# Nanobody variants against a Streptomyces ATPase domain

Our target is a histidine kinase/HSP90-like ATPase domain-containing protein from Streptomyces.

Target sequence: MRIAAPLKARDARAEVSRLLAGVAGERCVNDALLVVSELISNADRHGGGLREFAAGVEDGHLWLEVADHSEVLPESAAHDPLVPGGFGWSLVRRLSAEARIRPWTAGDGPGKTIVVSLRLE

Starting nanobody, numbered sequentially along the chain: EVQLVESGGGLVQPGGSLTLSCAASGSKFRINYMAWYRQAPGKKRELVAGITRFGFTRYMDSVKGRFTISRDNAKNSVYLQMNSLRAEDTAVYYCAAELMSPIDPDGEPIYWGQGTLVTVSS

A model of the two together, with the target as the first chain:
């Protein structure tokens, strides 16, 4: 079963681009799109698939939420030597102002939510 | 650190309604996740409903359609509207909050309130 749209990284990037239009400079938009891509890729490769994606602007920050189907933390997956390019989590941490990972165990089965914020400049 | 203050508990008849409120104070970090848990006598504390900062909600199966969680980020507050209350909903209800952190995205202190009693009885 597919989780609500956007389901692919390109669709998530398009949504974030629309949210930031006229609100943020080109560099900030490019950084946000990189973070979006890494979060979605993590969900698909290491999280058992994307469950939910949300984005919004609040208090001069872009907020991104990605929920997936695994309680496995991104850092653990990033240390697998057999997964090329699995090191995007350090990029997310470097570009984000705030971050939190939360296991999500209410009624829908196992999973986690990764929440990040990026300062809009 | 963070203090969570619940209110709105009380005695109500079956089929009645209550609204629980919880306000967070003293936080120097933004609050990410807020939730309501409950604990009935002799039972484990269980998640009732949770809400992320951007409004994604989760509910335990037995309260879906009867309870609604909401939040006000400007006030660092979370609410639980409880409708069609049943005797099985009798419990102490606890507010919980998780902070955002700029240092370690996988670490989590979760802060708890003192609890507010809800009694559903004829």
């Amino acid at each position: 079963m597919r989780i609500a749209a956007p389901l692919k990284a390109r669709d998530a990037r398009a949504e974030v681009s629309r949210l930031l239009a006229g609100v943020a400079g080109e560099r900030c938009v490019n950084d946000a799109l990189l973070v979006v891509s890494e979060l979605i890729s993590n969900a698909d490769r290491h999280g058992g698939g994307l469950r939910e994606f949300a984005a919004g602007v609040e208090d001069g920050h872009l907020w991104l939420e990605v929920a997936d189907h695994s309680e496995v933390l991104p850092e653990s997956a990033a240390h697998d030597p057999l997964v090329p390019g699995g090191f995007g989590w350090s990029l997310v941490r470097r570009l984000s102002a705030e971050a939190r990972i939360r296991p999500w165990t209410a009624g829908d089965g196992p999973g986690k939510t990764i929440v990040v914020s990026l300062r809009l400049e | 650190e963070v203090q969570l203050v619940e209110s709105g508990g009380g005695l109500v008849q079956p089929g009645g309604s209550l609204t629980l409120s919880c306000a967070a104070s003293g936080s120097k970090f933004r609050i990410n996740y807020m939730a309501w848990y409950r604990q009935a006598p002799g039972k484990k504390r269980e998640l009732v409903a949770g809400i992320t900062r951007f409004g994604f909600t989760r509910y335990m199966d037995s309260v879906k359609g009867r309870f609604t969680i909401s939040r006000d980020n400007a006030k660092n507050s979370v609410y639980l509207q409880m409708n069609s209350l049943r005797a099985e909903d009798t419990a102490v209800y606890y507010c919980a909050a998780e902070l955002m952190s700029p240092i370690d995205p996988d670490g989590e202190p979760i802060y708890w309130g003192q609890g507010t009693l809800v009694t559903v009885s004829s």

None of these binders has been made or tested, so every structure and outcome here is a prediction.

## The CDR loops and the target's strands

It is through F54V and F56I that we first modify the binder, and its predicted affinity falls. In the starting design, our current lead, these CDR2 rings lie across the target's E52 to G56 strand and touch its E65. The variant cannot be placed with confidence, so we can only infer that the smaller pair covers this surface less well.

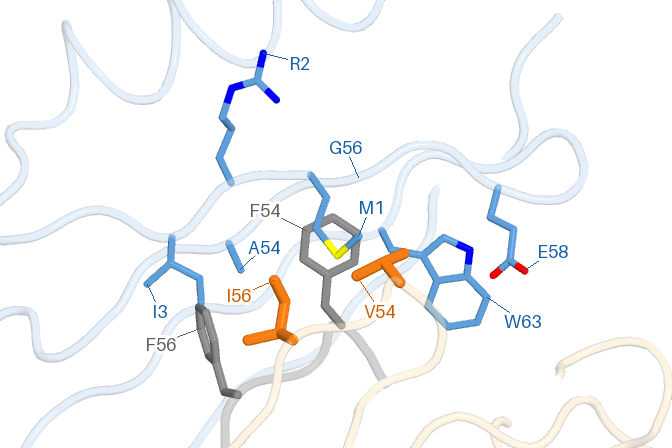
F54V and F56I near target A54, G56 and W63, with old side chains gray, new ones orange and target residues blue. The close-ups each come from a single predicted structure, whose polar contacts are dashed; the description keeps to bonds found in a majority of the models.

Carrying R30N and I103F, the binder is greatly impaired in predicted binding. Its R30, in CDR1, rests against target D59 and W63, while I103, in CDR3, grazes target R93. Lost charge or added bulk could be responsible, but we have no reliable structure to consult.

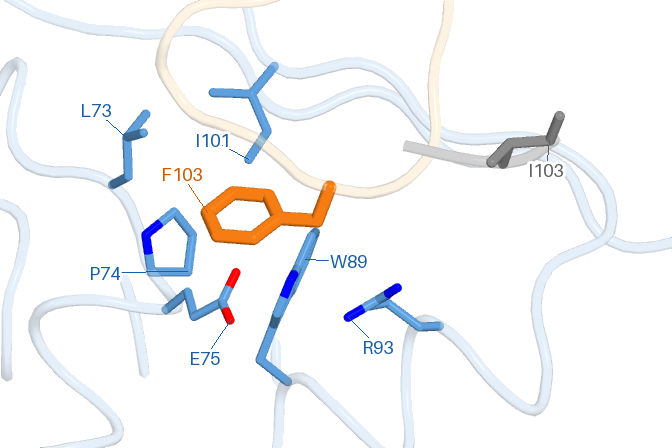
I103F, laid onto the earlier design's pose, near target W89, R93 and I101.

Now F54P with S101D, and the consequence for modelled binding: a large loss. Both original residues make backbone hydrogen bonds, F54 to target E65 and S101 to target A99. The new arrangement is uncertain, though proline may distort CDR2, and aspartate may be repelled by target E98.

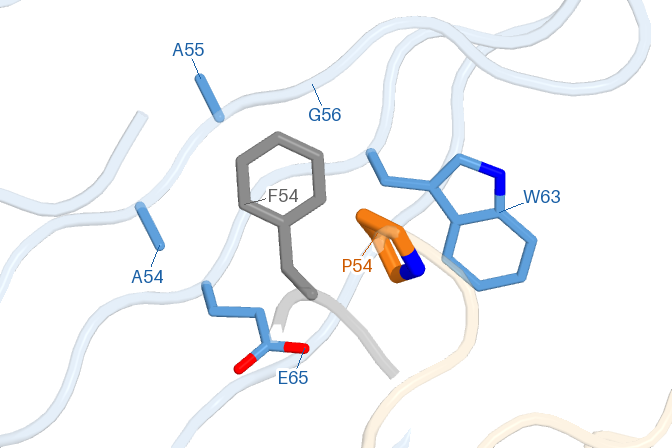
F54P beside target A54, A55, G56, W63 and E65.

With Y33Q and I103Q, predicted affinity holds about steady. In CDR1, Y33 leans on target R102 and W104, whereas glutamine only brushes R102. Binder position 103 still just reaches target R93. Elsewhere, binder R53 gains a salt bridge to target D59, perhaps offsetting the lost packing. We keep the current lead.

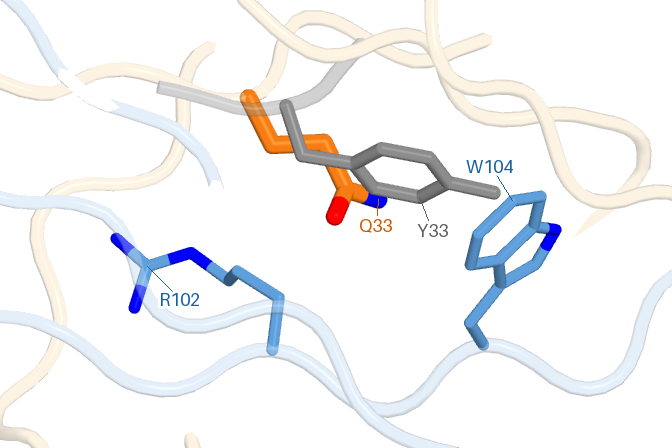
Y33Q beside target R102 and W104.

Carrying M100E and S101M, the binder is expected to bind far more weakly than the current lead. Its M100, in CDR3, nestles among target W63, V115 and the E98 to R100 stretch. No dependable pose emerges, but putting a carboxylate into that partly hydrophobic site would plausibly be costly.

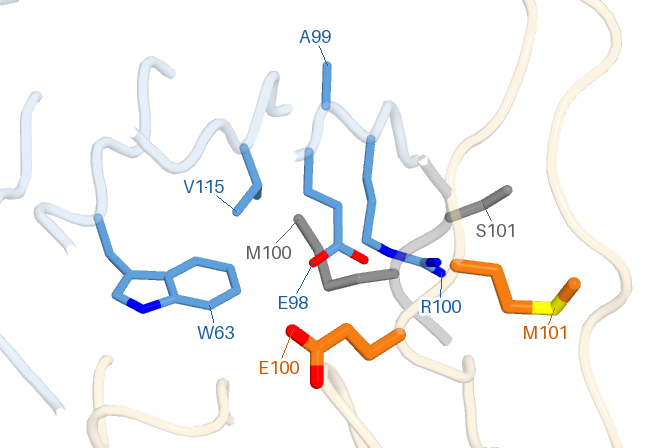
M100E and S101M among target W63, E98, A99, R100 and V115.

Next, G50Q with E98R, and the computed effect on binding: a large loss. Binder G50, in CDR2, skims target W104, while binder E98, in CDR3, forms a salt bridge with target R102 and lies against target R100. The variant's placement is unresolved, but a third arginine there probably turns attraction into repulsion.

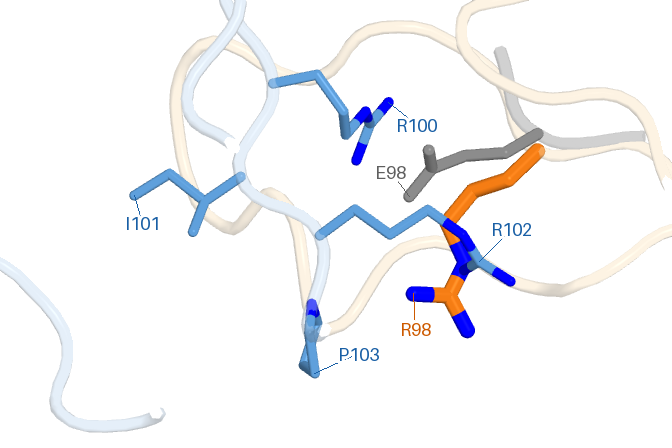
Binder E98R, overlaid on the earlier design's pose, near target R100 and R102.

Through S101Q and D106L we alter CDR3, and predicted affinity falls. Binder S101 pairs backbone to backbone with target A99, and binder D106 has no lasting partner on the target. With no trustworthy model of the new complex, the contacts leave this drop unexplained.

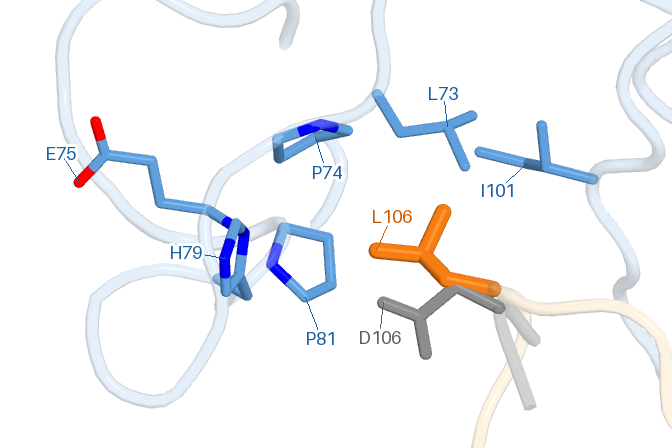
D106L with target L73, P74, E75 and I101.

With R53F and R58F in CDR2, the binder is severely impaired in modelled binding. These arginines form salt bridges with target E58 and E52, respectively, although R58 also sits near the like charge of target R51. The variant has no convincing pose, but giving up both salt bridges may outweigh any relief from repulsion.

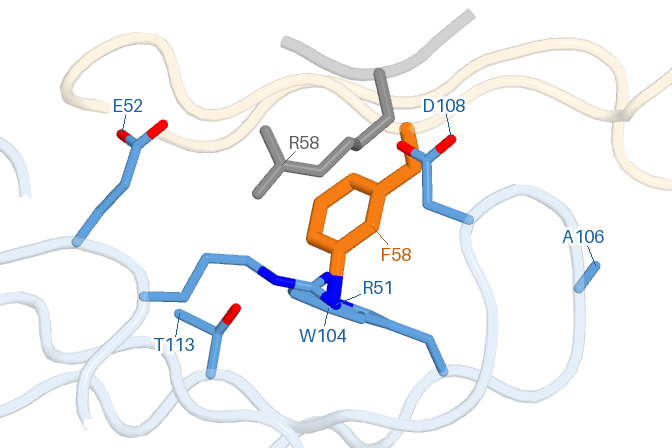
R58F near target R51, E52, W104 and D108.

Consider R30K with F54N, and the predicted result for binding: a steep decline. Lysine keeps the charge that R30 holds near target D59, whereas asparagine replaces the ring covering target A54 to G56 with a small polar group. That makes F54N the likelier cause, though the trial neither separates the mutations nor settles the geometry.

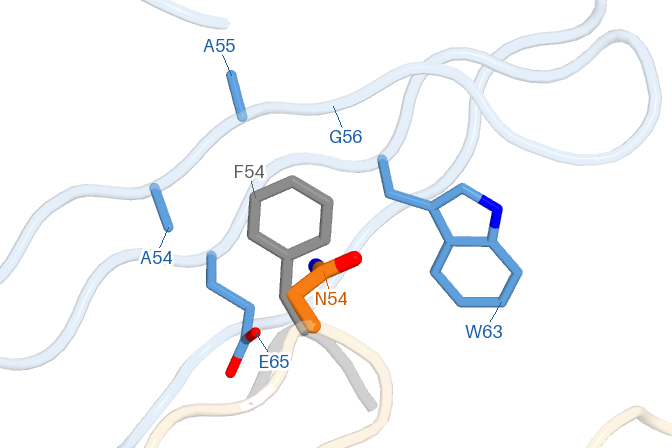
F54N, superposed on the earlier design's pose, near target A54, G56 and E65.

When we introduce T52V and S101Q, expected affinity falls. In CDR2, T52 hydrogen-bonds to target E65 and touches target W104. Valine has a similar shape but lacks the hydroxyl. The new contacts are unknown, and glutamine might also disturb CDR3's pairing with target A99.

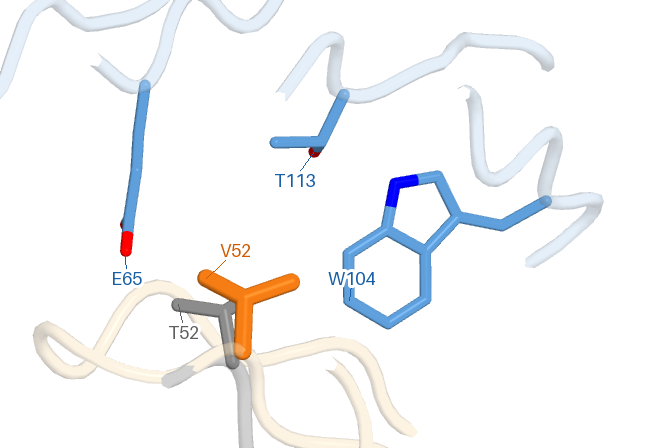
T52V beside target E65, W104 and T113.

Bearing Y59H and M100Q, the binder is weaker than the current lead in predicted binding. Its Y59, in CDR2, hardly meets target G107, so suspicion falls on the well-packed methionine. Polar glutamine may suit target W63 and V115 poorly, though no firm pose backs this up.

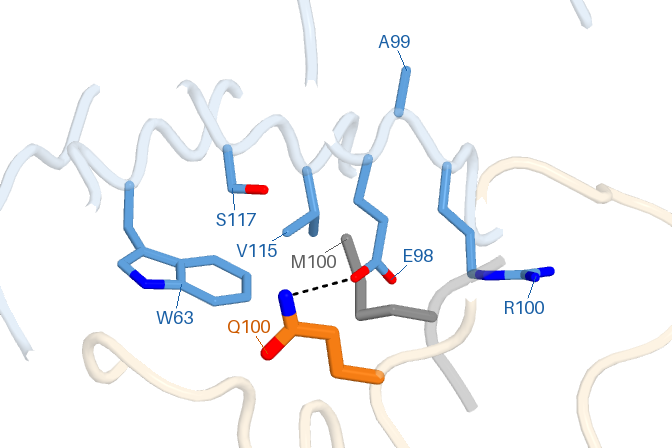
M100Q among target W63, A99, V115 and S117.

Then E98M with M100W, and the effect on computed binding: a large loss. The first mutation removes the binder's charge partner for target R102, and the second puts a rigid ring where flexible methionine fits against target W63 and V115. Either could hurt, and the complex is too uncertain to say which. The starting design remains the current lead.

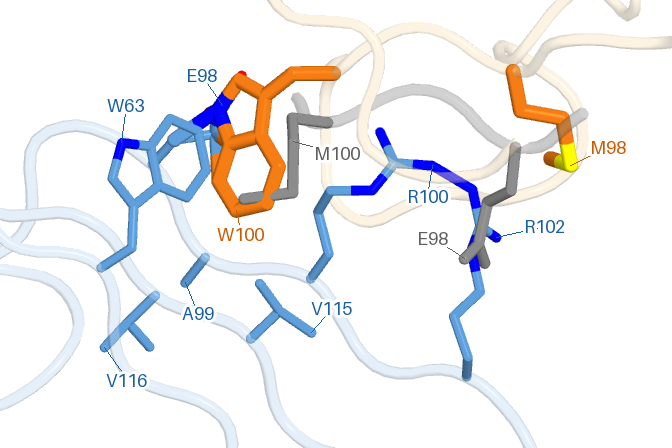
Binder E98M and M100W near target W63, R100, R102 and V115.

## Around target E58, E65 and R102

It is through Y33F and R53N that we next modify the binder, and predicted affinity rises sharply. F33 only grazes target R102, where tyrosine packs against both R102 and W104. N53 gives up the salt bridge to target E58 and the contact with W63, and makes a backbone hydrogen bond to target E65. Binder I110 also comes to rest on target R102. These contacts do not readily explain so large a gain, but both mutations enter the current lead.

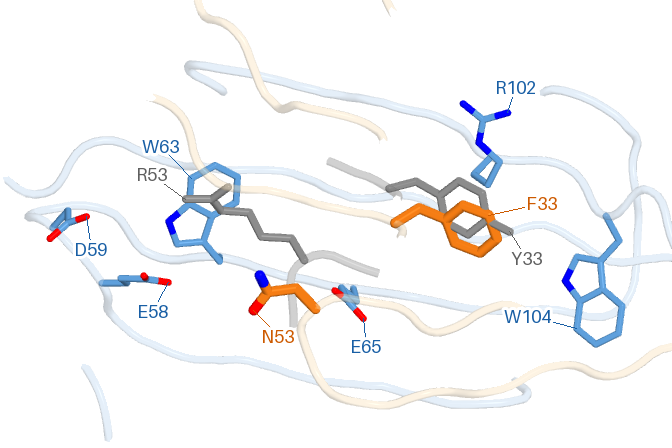
Y33F and R53N with target E58, W63, E65, R102 and W104.

Carrying F56I and I103V, the binder improves in modelled binding, and we keep both. In the current lead, F56 touches target R2, E52 and A67. Isoleucine leaves R2 and adds target A54 and E65. In CDR3, V103 settles against target R93, S96, E98 and A99, where I103 has no stable contact. Among other shifts, binder R30 moves its salt bridge from target E58 to target E98, and framework K64 gains one with target D108.

Compact, branched side chains may simply fit better. F56I also appears in our first trial, which suggests that the loss there comes from F54V or from the different background.

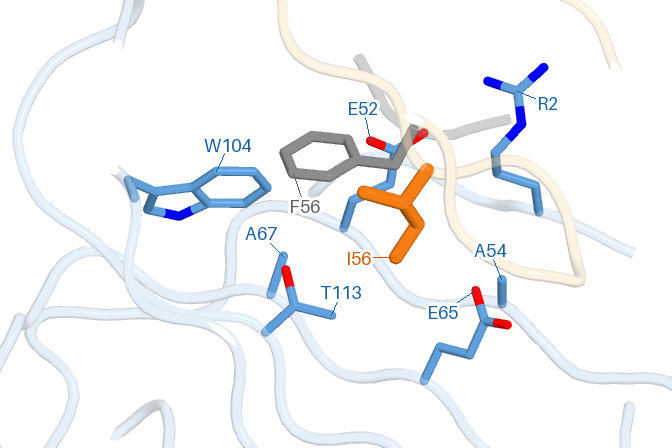
F56I among target R2, E52, A54, E65 and A67.

Now N53R with S101V, and the consequence for predicted binding: little difference. Arginine turns a hydrogen bond with target E58 into a salt bridge. However, V101 loses the backbone pairing with target A99, and binder L99 loses its backbone hydrogen bond to target R100. The effects may cancel, and the current lead stands.

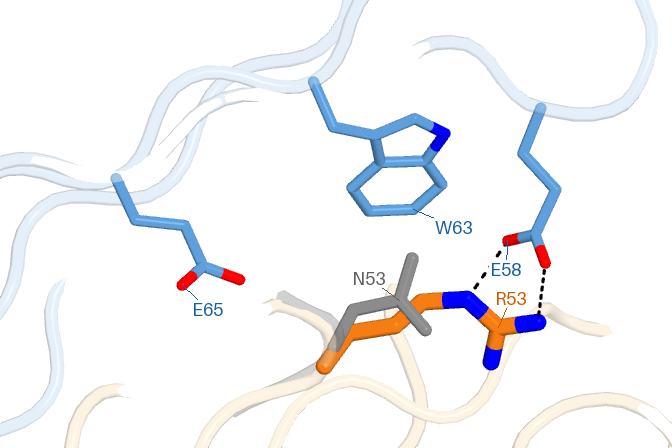
N53R beside target E58, W63 and E65.

Through F29S and N53R, computed affinity rises, and this variant becomes the current lead. In CDR1, S29 lightly touches target D59 and W63, where phenylalanine has no consistent contact. R53 forms the salt bridge with target E58 while keeping asparagine's contacts with W63 and E65. Binder R58 also pairs with target D108, and binder P105 meets target I101. Perhaps arginine pays off here because binder S101 is intact, but F29S may contribute too.

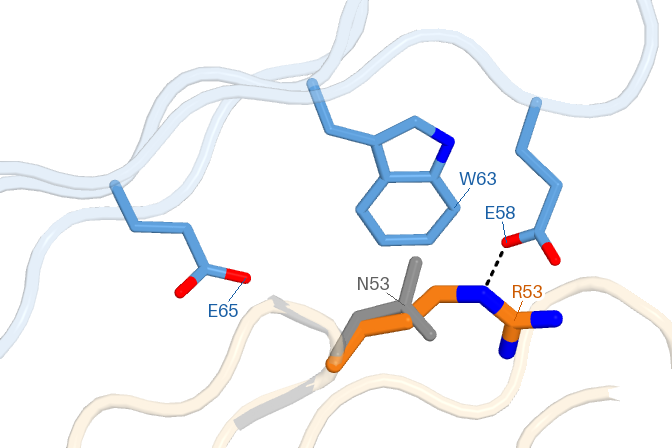
N53R with target E58, W63 and E65 around it.

## Backbone contacts at target A99 and E65

Carrying S101G and V103L, the binder is essentially unchanged in expected binding. Glycine keeps the pairing with target A99 and adds backbone hydrogen bonds to target E98 and R100. Leucine trades valine's contact with target R93 for W89, A99 and I101, while binder P105 loses I101. It looks like an even exchange, and neither mutation is kept.

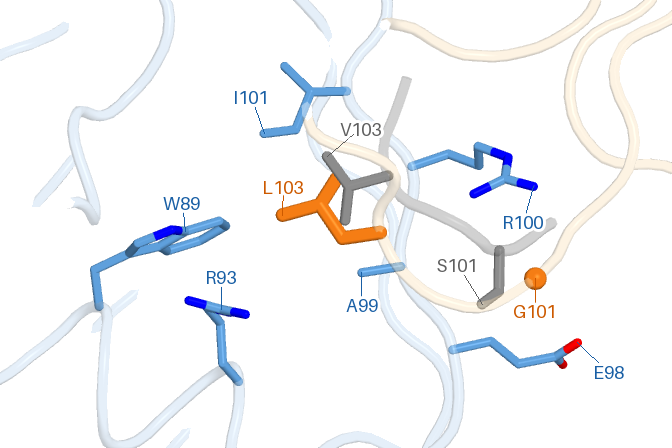
S101G and V103L near target W89, R93, A99 and I101.

Take F54R with S101V, and the modelled effect on binding: a loss. R54 retains much of the ring's packing and gains a salt bridge to target E58, but leaves target A55. Valine again loses the pairing with target A99, and binder P105 slips off target I101. The added charge pair apparently cannot compensate, so the current lead stays.

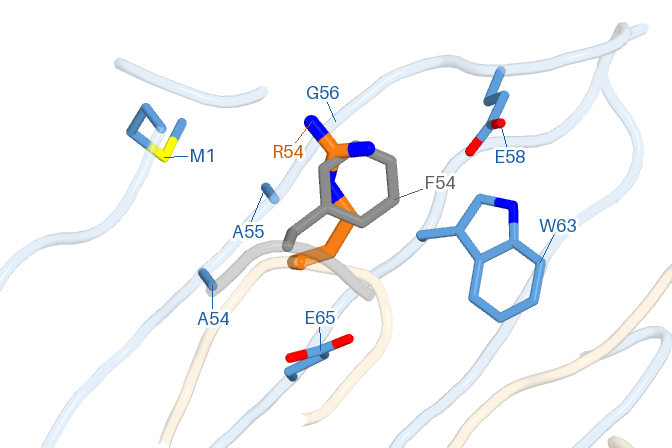
F54R near target A55, G56, E58, W63 and E65.

## The interface as a whole

The best design in this series carries F29S, Y33F, F56I and I103V, with arginine back at position 53. It is predicted to bind far better than the start, and its interface is modelled with confidence.

Final sequence: EVQLVESGGGLVQPGGSLTLSCAASGSKSRINFMAWYRQAPGKKRELVAGITRFGITRYMDSVKGRFTISRDNAKNSVYLQMNSLRAEDTAVYYCAAELMSPVDPDGEPIYWGQGTLVTVSS

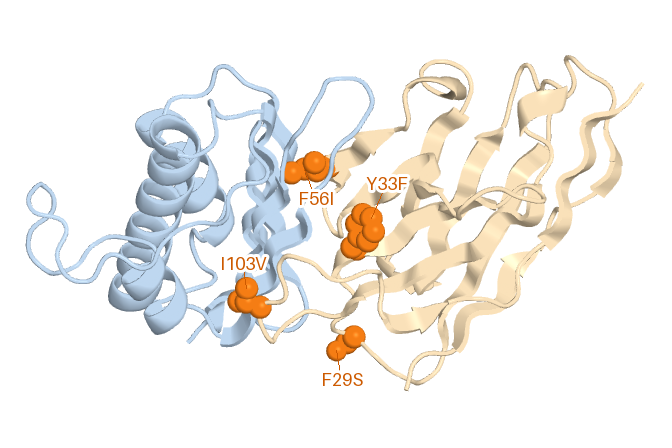
The whole final complex, with the target pale blue, the binder pale orange and side chains that differ from the start as orange spheres.

So what does this target want? The predictions favor hydrophobic cover for its strands: binder F54 over target A55, G56 and W63, binder I56 against target A54 and A67, and binder M100 beside target W63 and V115. The best design also offers an aromatic F33 to target R102 and W104, and a compact V103 to target R93.

Around that core, they favor matched polar partners. Binder E98 pairs with target R100 and R102, binder T52 with target E65, and binder R58 and K64 with target D108. Binder R30 meets target E98, and binder R53 meets target E58, although asparagine also serves at 53. At binder position 101, serine or glycine preserves the backbone pairing with target A99.

Because every trial pairs mutations, the cautions are inferences. In the binder, the predictions argue against replacing the ring at 54, putting polar or bulky side chains at 100, removing the negative charge at 98, enlarging 101, or making both 53 and 58 hydrophobic.